Side-chain edits in an antibody Fv against an anti-sigma factor antagonist

The target is an anti-sigma factor antagonist from Micromonosporaceae. Its site spans helices and adjoining loops, where aliphatic side chains lie among polar and charged ones. All structures and changes in binding described here come from computation, not experiment.

Target sequence: MKLSLEVRPGRDCTIVRVGGIVDLVTEPDLRECLQRVMHDGARCIVLDLAGVPKLDSSGLGAIVSTFKLLQQRGGRLCLVSVQPSVRNVFLLTSVDRLLGIYDSVEAAEEDVARELR

Starting Fv: VH: EVQLVESGGGLVQPGGSLKLSCAASGFTDSFVVMNWVRQAPGKGLEWVARIISIAGIVDTYYADSVKDRFTISRDDSKNTAYLQMNNLKTEDTAVYYCARFSFTYEEIALYWGQGTLVTVSS VL: QTVVTQEPSLTVSPGGTVTLTCGSSTGSVGQDYVPNWVQQKPGQAPRGLIGSTSDRFSGTPARFSGSLLGGKAALTLSGVQPEDEAEYYCLLRNSTEGVFGGGTKLTVL

Numbering is sequential along each chain. Binder residues are marked VH or VL, and unmarked residues belong to the target.

The first step changes A to E at position 55 of VH, in CDR-H2, where alanine only grazes G61, V64, S65 and K68. In the prediction, this edit helps binding greatly, and the variant becomes the current lead. Glutamate lies against G61 and V64 and forms a backbone hydrogen bond with K68, so its longer reach probably completes a loose contact.

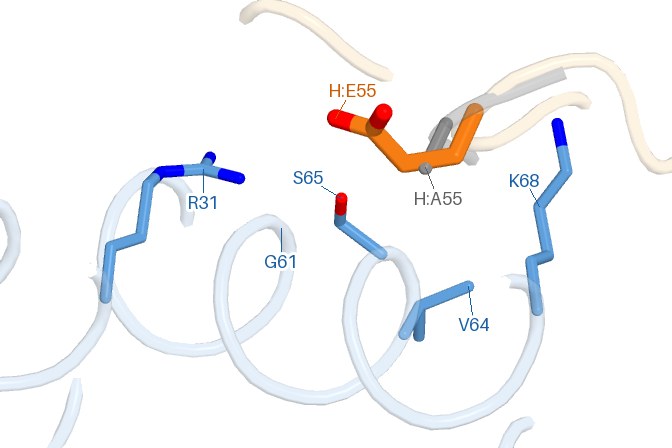
A to E at VH position 55, with the old side chain gray, the new one orange, and target residues including G61, V64 and K68 blue. These views use one predicted model apiece and draw its polar contacts as dashes; a bond that most other predictions lack is treated as absent in the text.

The next edit is Q to E at position 31 of VL, a CDR-L1 residue with a backbone hydrogen bond to R87. This binder is predicted to match the current lead, which is retained. The bond persists, and the added charge forms no salt bridge.

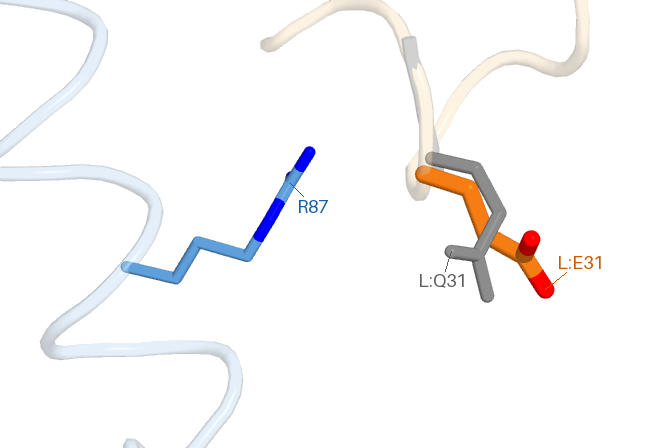
Q to E at VL position 31, with target R87.

A paired step combines F to L at position 101 of VH (CDR-H3) with S to R at position 95 of VL (CDR-L3). The phenylalanine touches L92, while the serine contacts L91, S94 and R97 and hydrogen-bonds to S94 and D96. With both in place, predicted binding falls, and neither is kept. Leucine still meets L92, and arginine gains a salt bridge to D96, but the serine's bond to S94 and that of VL Q31 to R87 disappear. Arginine may crowd this loop, though either edit could be responsible.

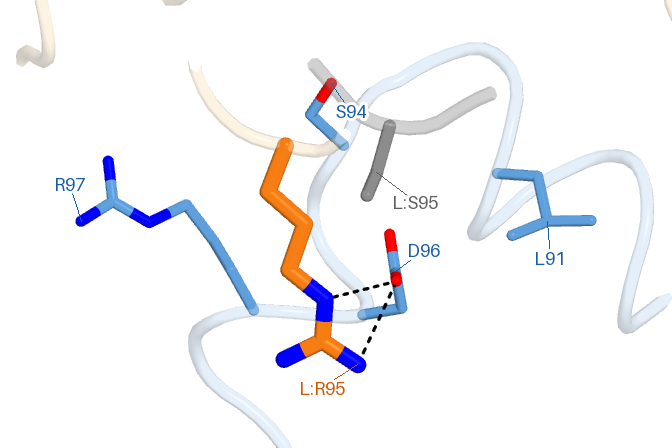
S to R at VL position 95, with target L91, S94, D96 and R97.

Two VH edits follow, E to D at position 55 and T to I at position 104, in CDR-H3. The glutamate engages G61, V64 and K68, and the threonine brushes D56. Carrying both, the binder is impaired in modelled binding and is set aside. Aspartate makes a salt bridge with K68 but leaves G61 and V64, while isoleucine only skims S57. Packing may matter more here than charge pairing, although the edits are not separated.

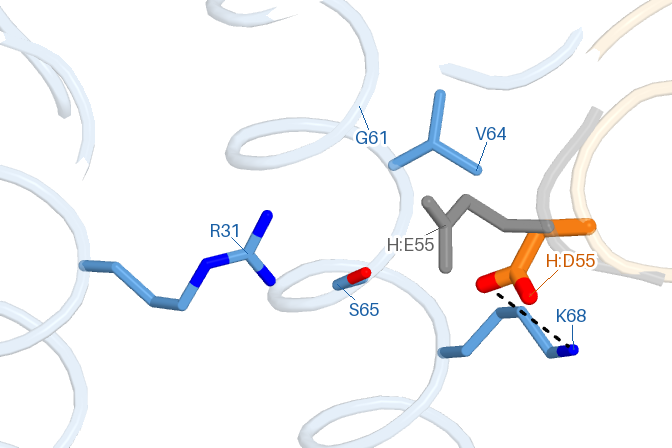
E to D at VH position 55, with target G61, V64, S65 and K68.

In CDR-H1, F to Y at position 31 of VH alters a ring resting against S57, L60 and T93. Bearing this substitution, the binder is expected to bind less strongly, so the current lead stands. Tyrosine retains only S57, and VH I54 loses L60. The added hydroxyl probably fits poorly in this partly nonpolar space.

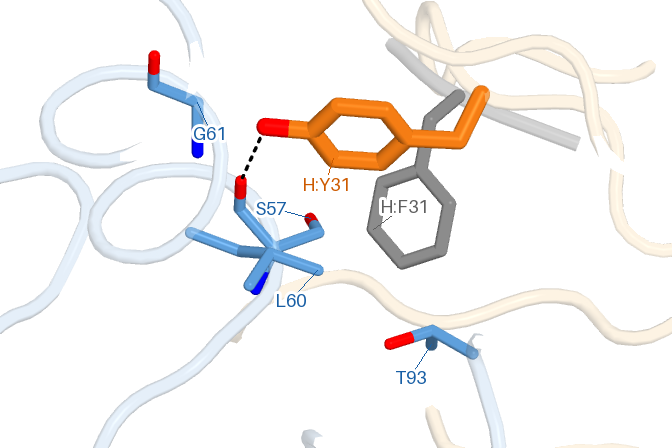
F to Y at VH position 31, with target S57, L60 and T93.

The next step evaluates T to Y at position 104 of VH, where threonine lightly touches D56. This binder is computed to bind more weakly than the current lead and is dropped. Tyrosine finds no stable partner. Elsewhere, VH E106 gains contact with K54 and VL S52 loses its hydrogen bond to N88, suggesting that the bulky ring disturbs its surroundings.

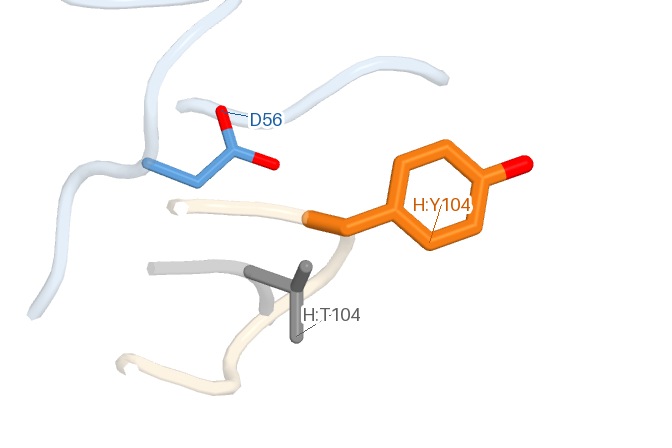
T to Y at VH position 104, with target D56.

In CDR-L3, T to Y at position 96 of VL replaces a residue lying against R97. The edit neither helps nor hurts predicted binding and is not adopted. Tyrosine keeps that contact, and a new hydrogen bond from framework residue VH Y61 to R97 brings no evident benefit.

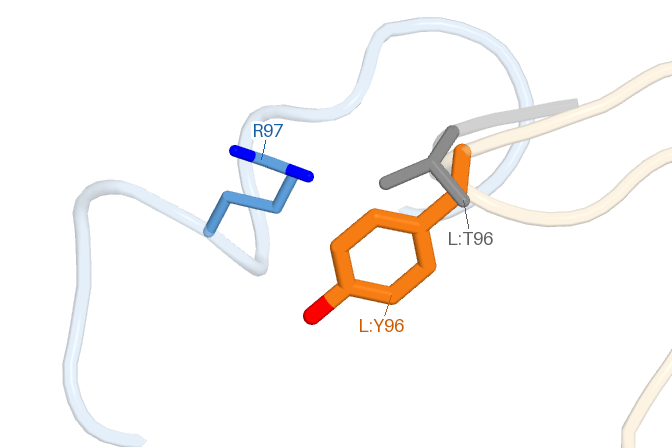
T to Y at VL position 96, with target R97.

The edit D to E at position 29 of VH lengthens a CDR-H1 residue that scarcely reaches S57. The resulting binder matches the current lead in the prediction and does not replace it. Glutamate stays equally peripheral with the same charge, which probably explains the tie.

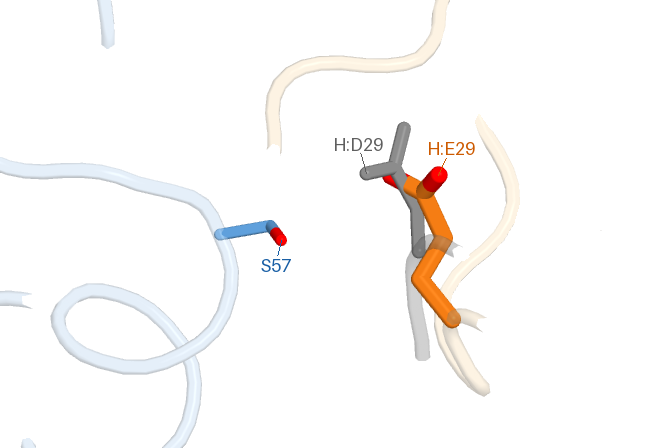
D to E at VH position 29, with target S57.

Next, F to V at position 31 of VH removes the ring that contacts S57, L60 and T93. With valine in place, predicted binding rises, and this variant becomes the current lead. Valine keeps S57 and L60 but gives up T93, so the contacts alone do not explain the gain. Together with the tyrosine result, it suggests that a compact nonpolar residue fits more easily.

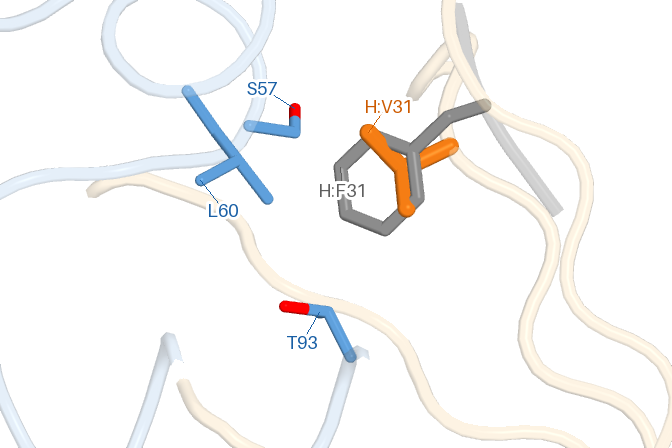
F to V at VH position 31, with target S57, L60 and T93.

Another pair joins I to Y at position 52 of VH (CDR-H2) with S to F at position 95 of VL. The isoleucine sits against T93 and S94, and the serine bonds to S94 and D96 while touching R97. Carrying both, the binder is severely impaired in predicted binding and is discarded. Tyrosine loses T93, and phenylalanine touches S94 and R97 without either hydrogen bond. VH I57 also loses L98, and VH Y61 loses S94. One or both rings are probably too large.

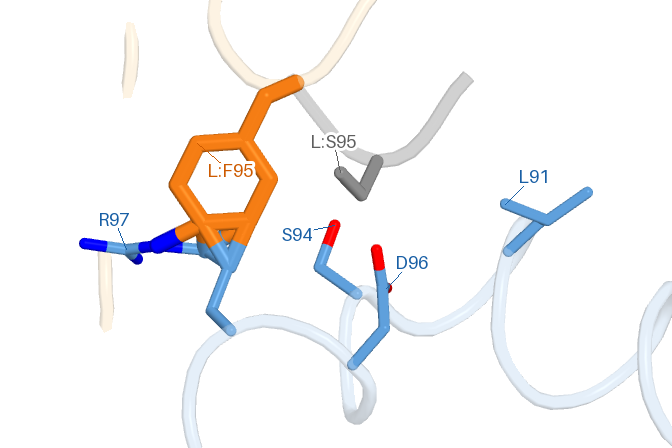
S to F at VL position 95, with target S94, D96 and R97.

A single edit, I to V at position 52 of VH, shortens the side chain beside T93 and S94. Bearing it, the binder is expected to bind with about the same strength, and isoleucine stays. Valine touches only T93, implying that this residue's contact with S94 is dispensable.

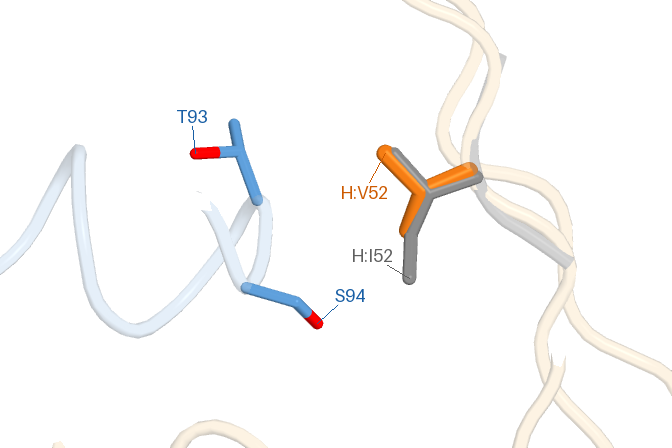
I to V at VH position 52, with target T93 and S94.

The following step evaluates S to G at position 30 (CDR-H1) and T to V at position 104, both in VH, where the original residues graze S57 and D56, respectively. This binder is modelled to bind about as strongly as the current lead, and neither edit is kept. Neither new residue holds a lasting contact. The bond from VL S52 to N88 is lost again, so its loss alone is unlikely to explain the result with VH Y104.

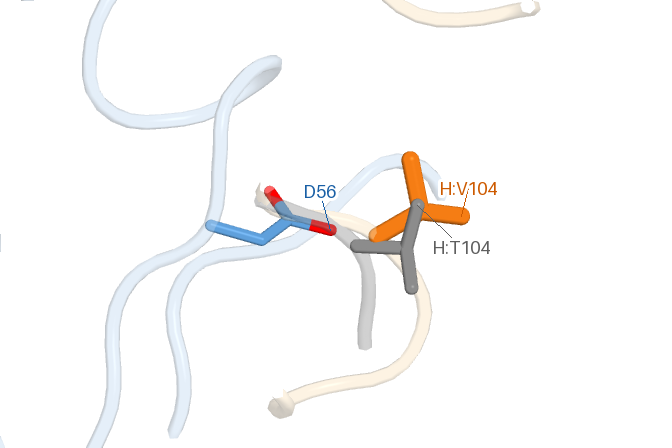
T to V at VH position 104, with target D56.

In CDR-H2, I to N at position 54 of VH replaces a side chain nestled against L60 and V64. The edit hurts predicted binding badly and is rejected. Asparagine keeps V64 but loses L60, and new links from VH D29 to S57 and VH E55 to target R31 do not compensate. Placing a polar amide against this hydrophobic patch is the likely cost.

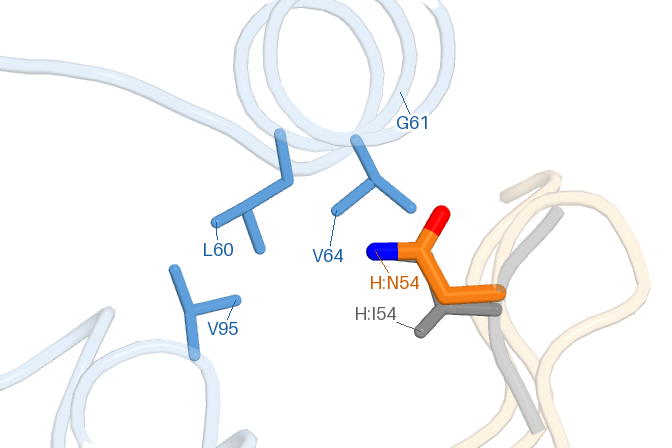
I to N at VH position 54, with target L60, G61 and V64.

In CDR-H3, Y to E at position 105 of VH replaces a residue that covers I21, D23 and K54 and has a backbone hydrogen bond with K54. This binder is predicted to underperform the current lead, so tyrosine stays. Glutamate preserves the bond but loses the packing and sits near D56, where like charges probably repel.

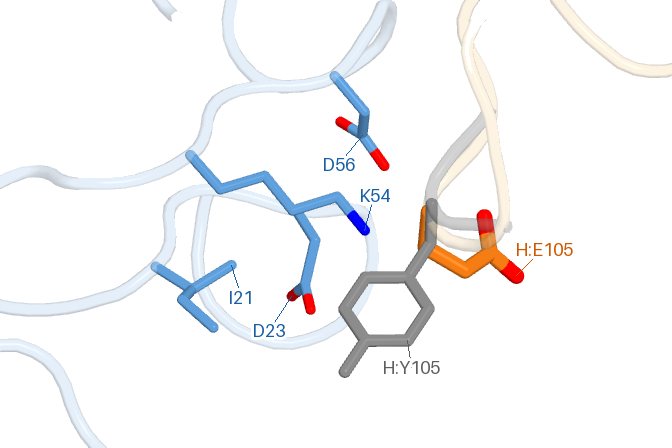
Y to E at VH position 105, with target I21, D23, K54 and D56.

The next step pairs F to L at position 103 of VH (CDR-H3) with R to F at position 93 of VL (CDR-L3). VH F103 makes backbone hydrogen bonds with S57 and contacts S57, L92 and T93, while VL R93 leans on L92. With both edits in place, computed binding rises, giving a new current lead. Leucine keeps the bonds but sheds the ring's packing, VH V31 loses L60, and VL F93 meets L92. An uncharged ring may suit L92 better than arginine does, but neither edit can be credited alone.

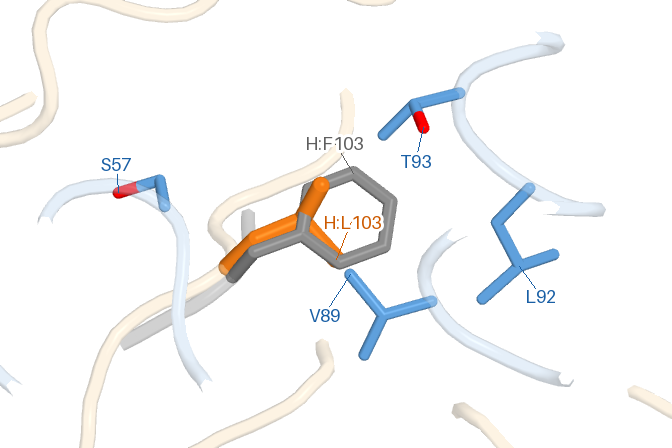
F to L at VH position 103, with target S57, L92 and T93.

In CDR-L1, D to I at position 32 of VL changes a residue in glancing contact with L91. Carrying it, the binder is essentially unchanged in predicted binding, and the edit is left out. Isoleucine only brushes R87 and L91, apparently too lightly to matter.

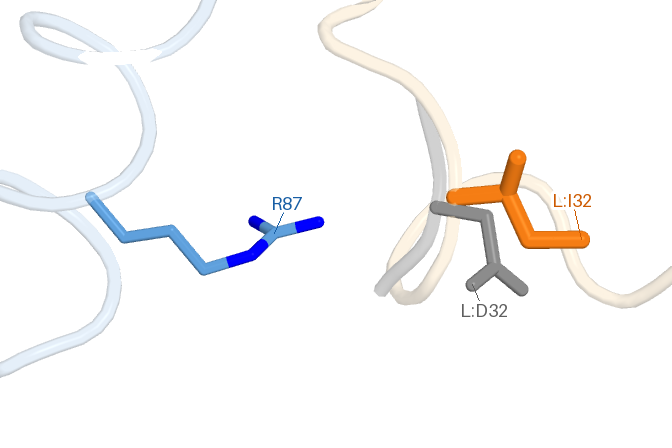
D to I at VL position 32, with target R87.

The edit Y to R at position 105 of VH replaces the tyrosine that touches I21, D23 and K54 and now has backbone bonds with K54 and D56. Bearing arginine, the binder is expected to bind with similar strength, and the current lead stands. Arginine keeps I21, D23 and the K54 bond, and its new salt bridge to D23 may offset the contacts it loses.

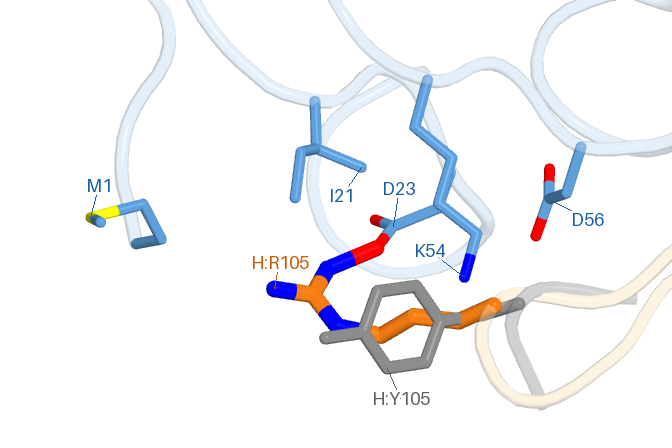
Y to R at VH position 105, with target I21, D23, K54 and D56.

The best design overall carries VH V31, VH E55, VH L103 and VL F93. Its interface is modelled with confidence, and its predicted binding is far better than that of the starting Fv.

Final Fv: VH: EVQLVESGGGLVQPGGSLKLSCAASGFTDSVVVMNWVRQAPGKGLEWVARIISIEGIVDTYYADSVKDRFTISRDDSKNTAYLQMNNLKTEDTAVYYCARFSLTYEEIALYWGQGTLVTVSS VL: QTVVTQEPSLTVSPGGTVTLTCGSSTGSVGQDYVPNWVQQKPGQAPRGLIGSTSDRFSGTPARFSGSLLGGKAALTLSGVQPEDEAEYYCLLFNSTEGVFGGGTKLTVL

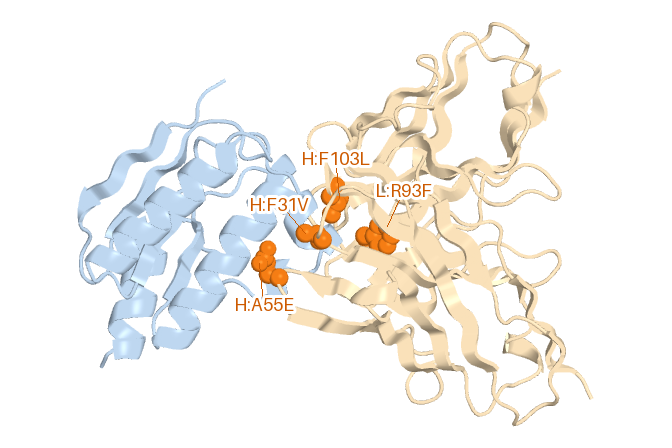
The final complex, with the target pale blue, the binder pale orange, and side chains that differ from the start as orange spheres.

Against this target, the predictions favor a hydrophobic side chain at VH 54 for L60 and V64, beside a glutamate at VH 55 that reaches along G61, V64 and K68. They favor compact aliphatic residues at VH 31 and VH 52, and leucine at VH 103, backbone-bonded to S57, together with phenylalanine at VL 93 against L92. VH 105 accepts tyrosine or arginine next to I21 and D23. Serine appears preferable at VL 95, where it bonds to S94 and D96.

The predictions disfavor asparagine at VH 54, negative charge at VH 105, and tyrosine at VH 31 or VH 104. Less certainly, because the evidence comes from paired edits, they also argue against aspartate at VH 55 and bulky side chains at VH 52 or VL 95.